# A nanobody at the surface of HigA

Let's begin with a glutamate. It sits on a strand of our target, the bacterial killer suppression protein HigA, a charged side chain with an isoleucine on either side. Our binder is a nanobody that covers this strand and reaches toward a neighbouring helix. All the structures and binding effects we'll discuss are predictions, and none has been measured.

Here is the target: MYGSKMAGKLQQRLMELKAAICLDDISRRPPPRCHLMTGDRDGQLSVDLKHPYRLYFIPANDPIPKTDDGSLDWCKVTEIEIIEVFDPH

And the starting nanobody: QVQLQESGGGLVQAGGSLRLSCAASERLSDKYSVGWFRQAPGREREFLAQIRLSDGRTYYAESVKDRTTISRDNAKNTVYLEMNNLNADDTGIYFCAAREILSFGLGDFEFYWGQGTQVTVSS

Folding the sequences together gives this model.
């Protein structure tokens, strides 16, 4: 499926996600650098794996939690759906 | 252990359509999503579409959303990919994958791939 070091980093990142209470617990700073995507991946989030690979996912709560201004409410995201692991370059 | 098997590949004329099937060896619970991917020669695997089994919600890659449909038949434990207006760039090996919805603070995460089915688009 993936190389052994990539599989280990993916497992580590998944364990960190599992330990969170909500999406807001995932650091937006390195090493995870969790952030919202734009453009072709609008609505997706990314966390870094072993450089240069990233894990892409979306919130899975129904409905997707939003703040009053319509932005994603990170504190209320408790479920995610994995889309892919990808090397954006 | 769940096994996934793709079918429906083969030679298709440009401008034509394909319908691929992803059959699971046993019923997948609604904690899974099933996605379709493809890999052209010399390129990395590309996401196409995914369906969440709990509610049937679908997600499509922007590049194919206008000509692609993912659907399911729960009675047959099968997820389908339909794609219209095929061209040579659609040639590649098509894979399905099943992934758990990850709930923060909860246990195991499971992730299964099929073996792949070849699609070749001729002019």
């Amino acid at each position: 499926m993936y190389g052994s070091k990539m599989a280990g980093k993916l497992q580590q990142r998944l364990m960190e996600l599992k330990a969170a209470i909500c999406l807001d617990d995932i650091s937006r700073r390195p090493p995870p650098r969790c952030h919202l995507m734009t453009g072709d991946r609008d609505g997706q989030l990314s966390v870094d794996l072993k450089h240069p690979y990233r894990l892409y996912f979306i919130p899975a709560n129904d409905p997707i939690p939003k703040t009053d201004d319509g932005s994603l409410d990170w504190c209320k995201v408790t479920e995610i759906e994995i889309i892919e692991v990808f090397d954006p370059h | 252990q769940v096994q996934l098997q793709e079918s429906g590949g083969g030679l298709v004329q440009a401008g034509g359509s394909l319908r691929l099937s992803c059959a699971a060896s046993e019923r997948l619970s609604d904690k899974y999503s099933v996605g379709w991917f493809r890999q052209a020669p010399g390129r990395e695997r590309e996401f196409l579409a995914q369906i969440r089994l709990s509610d049937g919600r679908t997600y499509y890659a922007e590049s194919v959303k206008d000509r692609t449909t993912i659907s399911r038949d729960n009675a047959k434990n099968t997820v389908y990919l339909e794609m219209n207006n095929l061209n040579a760039d659609d040639t590649g090996i098509y894979f399905c994958a099943a992934r758990e919805i990850l709930s923060f603070g909860l246990g195991d995460f499971e992730f299964y791939w099929g073996q792949g089915t070849q699609v070749t688009v001729s002019s």

Numbering runs sequentially along each chain, without an antibody scheme. Our glutamate is the target's Glu81, and the nanobody meets it with Ser33 of CDR1 and Gln50 and Arg52 of CDR2, while CDR3 lies between strand and helix. Each step alters the parent, meaning the best nanobody so far.

## Phenylalanine 104 to methionine

Against HigA, phenylalanine 104 to methionine makes for a better predicted binder. This CDR3 residue nestles among the target's Leu17, Ala20, Ile21, Cys22, Leu23 and Thr78. Methionine keeps those contacts and the backbone hydrogen bond to Thr78, but gives up Val77 and Ile80. Perhaps a flexible, unbranched chain fits this largely hydrophobic pocket more comfortably. We carry it forward.

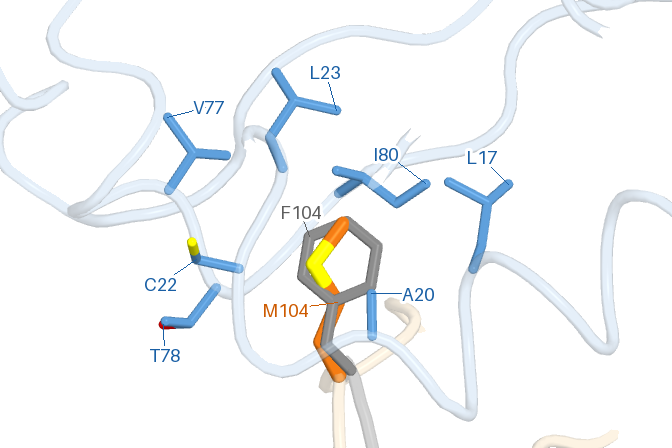
Phenylalanine 104 to methionine near Leu17, Cys22 and Leu23, with the old side chain gray, the new one orange and target residues blue. Throughout, dashed lines are the polar contacts of just the one model drawn; the discussion ignores those that don't recur across predictions.

## Phenylalanine 109 to tyrosine

Modelling phenylalanine 109 to tyrosine suggests essentially unchanged binding. The CDR3 ring still rests against the target's Leu14 and adds Ile82, while the nanobody's Asp108 loses its salt bridge to the target's Lys18. The hydroxyl seems tolerated, but we keep the parent.

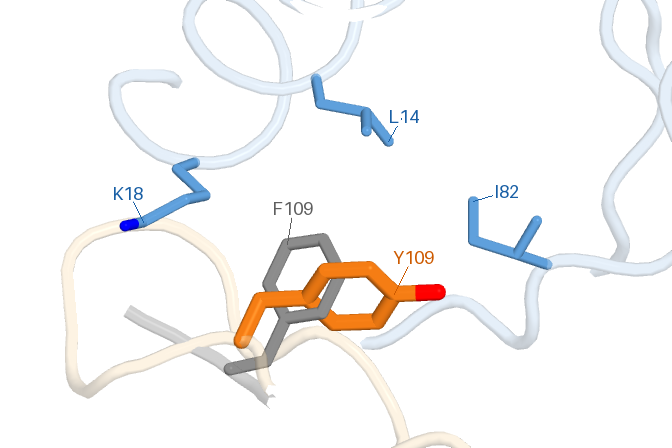
Phenylalanine 109 to tyrosine, with the target's Leu14, Lys18 and Ile82.

## Serine 33 to tyrosine, tyrosine 59 to glycine, serine 103 to threonine

Now we change serine 33 to tyrosine, tyrosine 59 to glycine and serine 103 to threonine, and the predicted hold is far looser. In the parent, these serines hydrogen-bond to the target's Glu81 and Glu79 respectively, and the tyrosine covers Ile58, Glu81 and Ile83. The variant cannot be placed reliably. Crowding near Glu81 and the missing ring are both plausible causes.

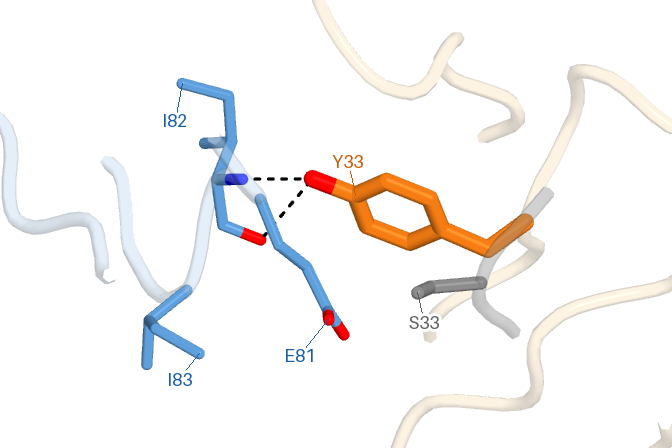
Serine 33 to tyrosine, with the target's Glu81, Ile82 and Ile83.

## Phenylalanine 111 to leucine

After phenylalanine 111 to leucine, predicted binding moves downward. This CDR3 phenylalanine only grazes the target's Leu14, and leucine finds no lasting partner. Elsewhere, the nanobody's Arg52 leaves the target's Ala60, and the Asp108 salt bridge goes, so the effect may be indirect.

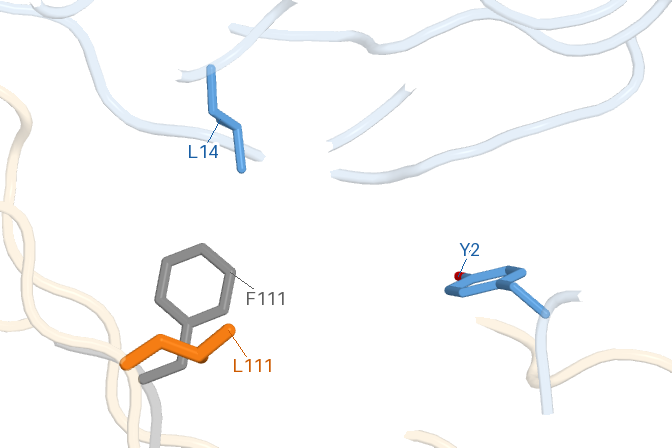
Phenylalanine 111 to leucine, with the target's Tyr2 and Leu14.

## Glycine 105 to aspartate

With glycine 105 changed to aspartate, the design underperforms the parent in the prediction. Both residues make backbone hydrogen bonds to the target's Lys18 and Ala20, but the new carboxylate gains no partner, and the Asp108 salt bridge is lost. This stretch of CDR3 may need glycine's conformational freedom.

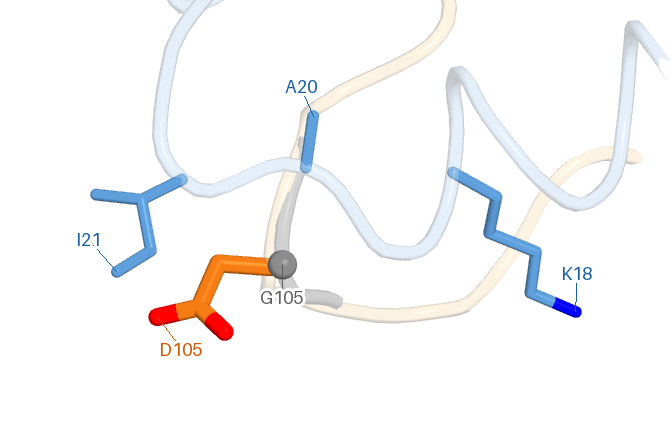
Glycine 105 to aspartate, with the target's Lys18, Ala20 and Ile21.

## Phenylalanine 111 to glutamate

Phenylalanine 111 to glutamate makes for a better computed binder. Like leucine, glutamate has no lasting contact with HigA. The nanobody's Met104 picks up the target's Ile80, while Ser103 loses its hydrogen bond to Glu79. The Asp108 salt bridge disappears here too, so its loss is a poor guide to outcome. The contacts don't really explain the gain, but this is our new parent.

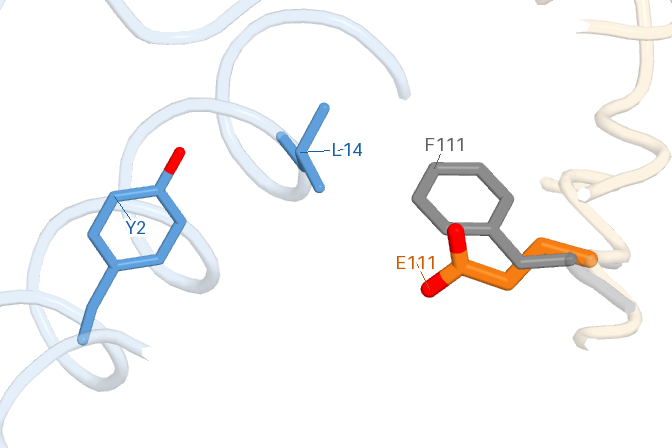
Phenylalanine 111 to glutamate, with the target's Tyr2 and Leu14.

## Serine 33 to arginine, isoleucine 101 to lysine, leucine 102 to asparagine

Modelling serine 33 to arginine, isoleucine 101 to lysine and leucine 102 to asparagine suggests much poorer binding. No dependable complex emerges. Positive charges near the target's Glu81 might look attractive, but we also remove Ile101 from the target's Ala60 and Glu81, and Leu102 from its Leu17, Lys18 and Ile80. We can't apportion the blame.

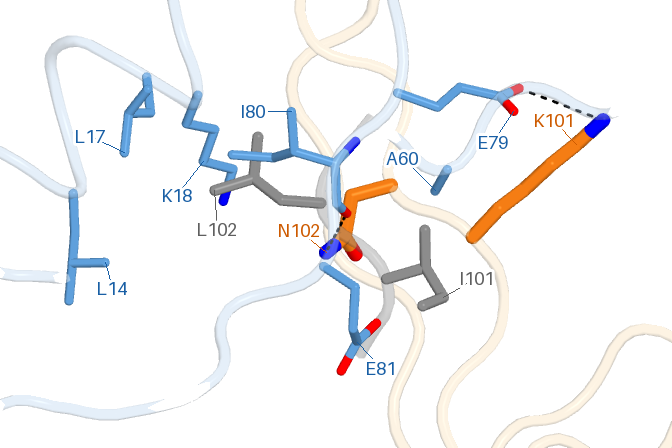
Leucine 102 to asparagine and isoleucine 101 to lysine, with the target's Leu17, Ile80 and Glu81.

## Phenylalanine 109 to leucine

Next comes phenylalanine 109 to leucine, and the predicted hold loosens. The ring spans the target's Leu14 and Ile82, whereas leucine reaches only Leu14. The nanobody's Arg99 also lets go of Ile82, although Ser103 regains its hydrogen bond. Since tyrosine is tolerated, this position probably wants an aromatic ring.

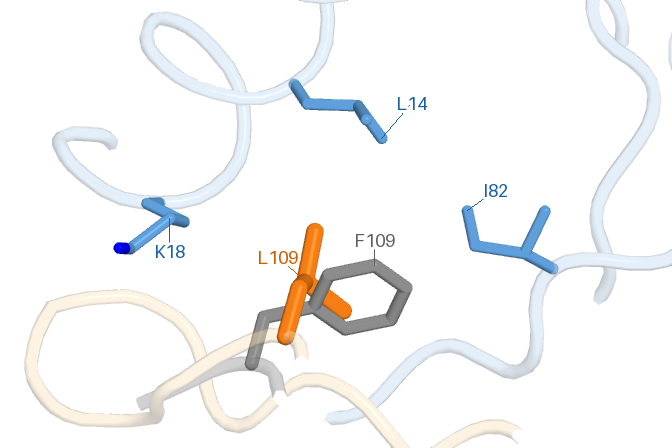
Phenylalanine 109 to leucine, with the target's Leu14, Lys18 and Ile82.

## Arginine 99 to tyrosine, isoleucine 101 to valine, serine 103 to threonine

After arginine 99 to tyrosine, isoleucine 101 to valine and serine 103 to threonine, computed binding drops sharply. The variant has no trustworthy placement. In the parent, Arg99 hydrogen-bonds to the backbone of the target's Ile82 and Ile83, an arrangement tyrosine could hardly copy. That makes it a suspect, though the other substitutions may contribute.

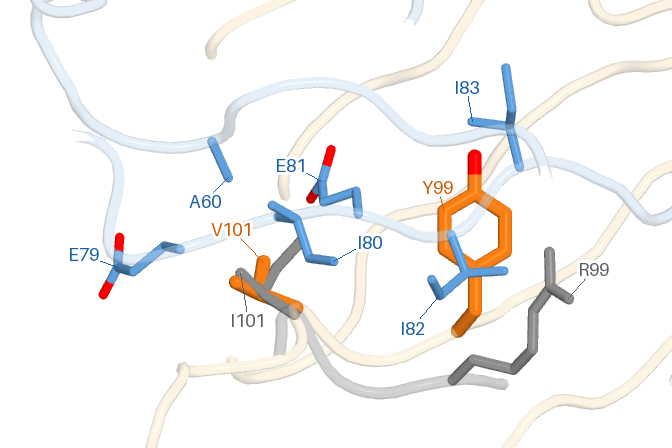
Isoleucine 101 to valine and arginine 99 to tyrosine, with the target's Ala60 and Glu79 through Ile83.

## Serine 33 to alanine

With serine 33 changed to alanine, the design roughly matches the parent in predicted binding. Alanine still touches the target's Glu81 but cannot hydrogen-bond to it. Other contacts rearrange, including a new salt bridge from the nanobody's Arg57 to the target's Asp62. The hydroxyl appears dispensable, though the parent stays.

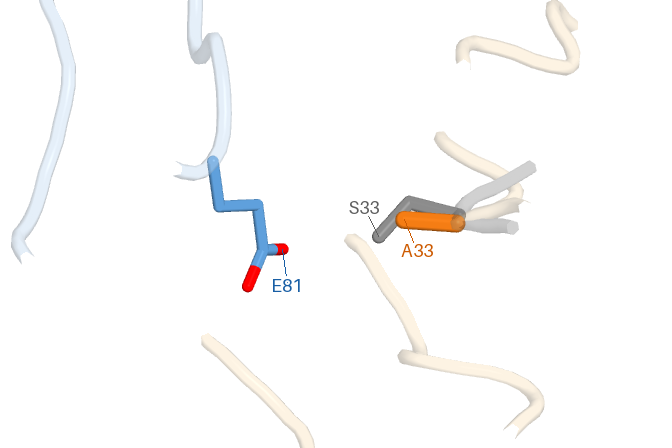
Serine 33 to alanine, with the target's Glu81.

## Methionine 104 to leucine

Methionine 104 to leucine makes for a far worse predicted binder. Leucine keeps most of the pocket and the backbone bond to the target's Thr78, losing only Ala20. That seems too little to explain so large a drop. Its branched shape may fit poorly, and hydrophobicity alone is evidently not enough.

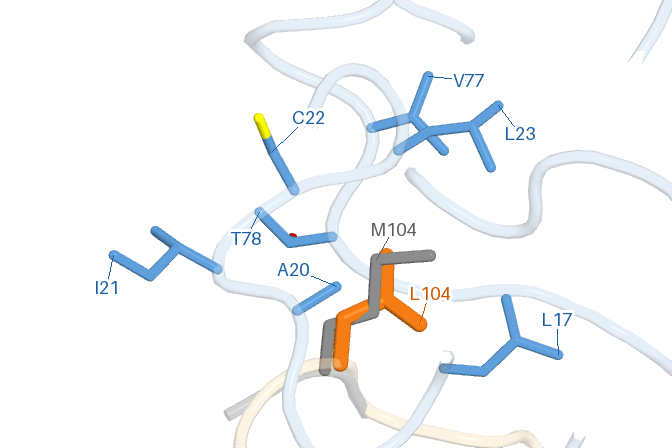
Methionine 104 to leucine, with the target's Leu17, Ala20, Cys22 and Leu23.

## Leucine 102 to serine

Modelling leucine 102 to serine suggests much poorer binding. The leucine lies against the target's Leu17, Lys18 and Ile80, with a backbone hydrogen bond to Ile80. With serine, no convincing complex forms. We can infer that this spot needs hydrophobic bulk, which also fits the earlier variant containing asparagine.

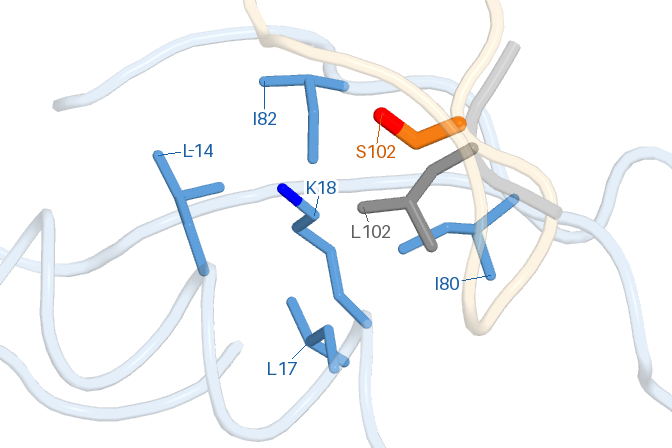
Leucine 102 to serine, with the target's Leu17, Lys18 and Ile80.

## Aspartate 55 to asparagine, leucine 106 to glycine, phenylalanine 109 to tyrosine

We change aspartate 55 to asparagine, leucine 106 to glycine and phenylalanine 109 to tyrosine, and the predicted hold tightens. Position 55, in CDR2, has no persistent contact either way. Leu106 only brushes the target's Lys18, whereas glycine makes a backbone hydrogen bond to it. Tyr109 keeps the target's Ile82 but leaves Leu14, and Arg52 gains a bond to the target's Ala60 backbone. Glycine may let CDR3 settle closer, but we can't separate the effects. All three go forward.

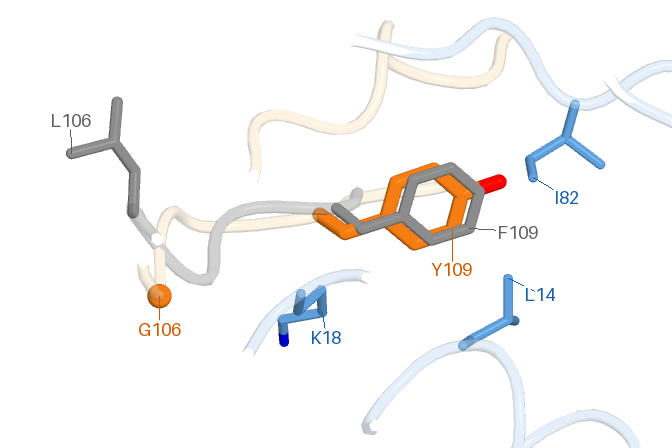
Phenylalanine 109 to tyrosine and leucine 106 to glycine, with the target's Leu14, Lys18 and Ile82.

## Tyrosine 59 to phenylalanine

After tyrosine 59 to phenylalanine, predicted binding moves neither up nor down to speak of. This CDR2 ring stays on the target's Ile58 and Ile83 and adds Gln44, suggesting that the hydroxyl contributes little. We keep tyrosine.

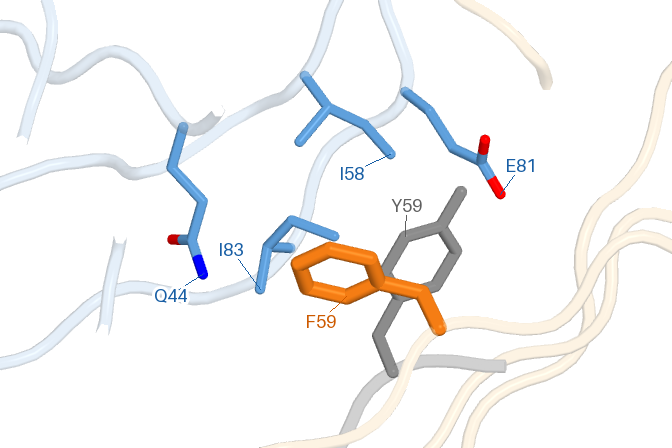
Tyrosine 59 to phenylalanine, with the target's Gln44, Ile58 and Ile83.

## Arginine 99 to tyrosine, methionine 104 to threonine, glycine 107 to serine

With arginine 99 to tyrosine, methionine 104 to threonine and glycine 107 to serine, the design falls far below the parent in the prediction. Its position on HigA is uncertain. We have replaced the arginine that grips the strand, shortened the pocket residue and enlarged a glycine that skims the target's Lys18. Any of these could hurt.

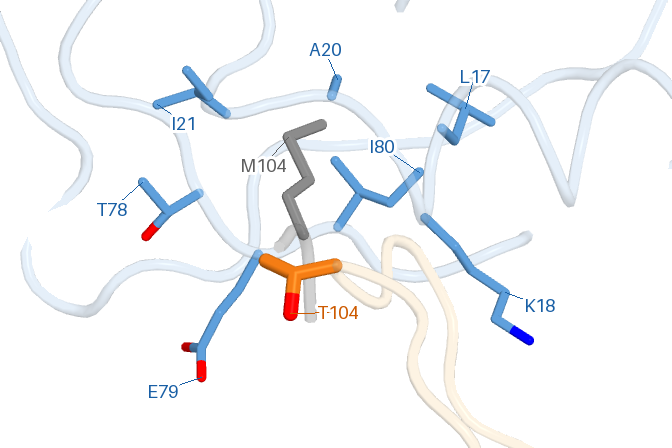
Methionine 104 to threonine, laid onto the parent's pose, with the target's Leu17, Ala20, Ile21 and Thr78.

## Arginine 52 to asparagine, isoleucine 101 to arginine, glycine 106 to tryptophan

Together, arginine 52 to asparagine, isoleucine 101 to arginine and glycine 106 to tryptophan make for a worse predicted binder. Asn52 loses the salt bridge to the target's Glu81 and the hold on Ala60, and Trp106 loses the backbone bond to Lys18. New salt bridges form, from the nanobody's Arg101 to Glu79 and Arg57 to Glu81, but apparently don't compensate. The parent stands.

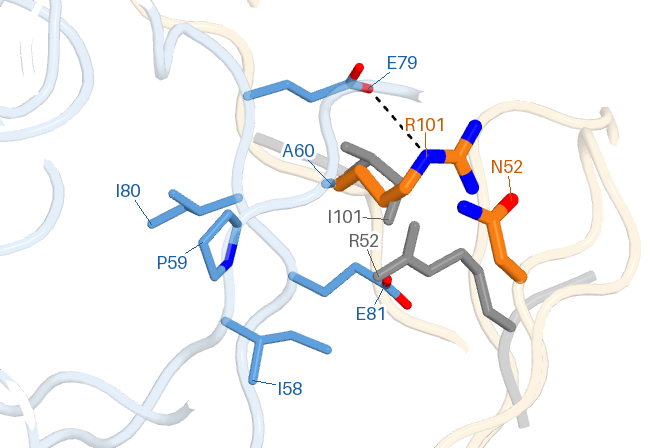
Isoleucine 101 to arginine and arginine 52 to asparagine, with the target's Ala60, Glu79 and Glu81.

## What HigA asks of a binder

Our best design carries Asn55, Met104, Gly106, Tyr109 and Glu111. It is predicted to bind far better than the starting nanobody, with a confidently modelled interface.

Here is its sequence: QVQLQESGGGLVQAGGSLRLSCAASERLSDKYSVGWFRQAPGREREFLAQIRLSNGRTYYAESVKDRTTISRDNAKNTVYLEMNNLNADDTGIYFCAAREILSMGGGDYEEYWGQGTQVTVSS

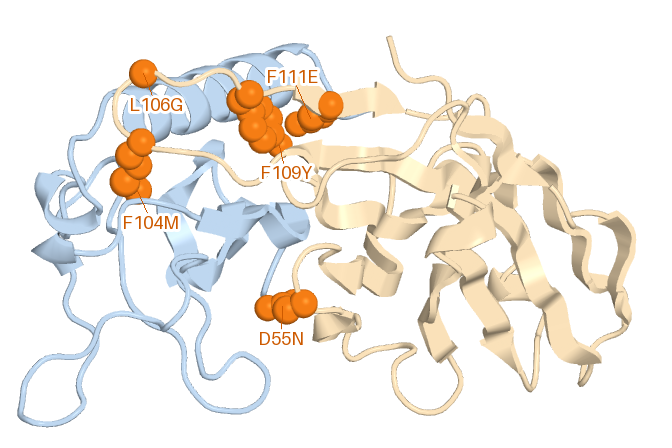
The final complex, with HigA pale blue, the nanobody pale orange and side chains that differ from the start as orange spheres.

So what do the predictions favor? In CDR3, they favor hydrophobic side chains of the appropriate shape: leucine at 102 against the target's Leu17 and Ile80, methionine at 104 in the pocket by Leu23, and an aromatic ring at 109 over Ile82. They prefer glycine at 105 and perhaps 106, where the backbone bonds to the target's Lys18. At 111 they prefer glutamate, for unclear reasons.

Along the strand, the best design keeps Arg99 on the target's backbone, Ile101 and a ring at 59 alongside, and Gln50, Arg52 and a small residue at 33 around the target's Glu81. Most of these are never varied alone, so that advice is softer.

The predictions discourage small polar residues at 102, aspartate at 105, and leucine at 104, 109 or 111. They also caution against giving up close-fitting contacts just to add positive charge near the target's glutamates.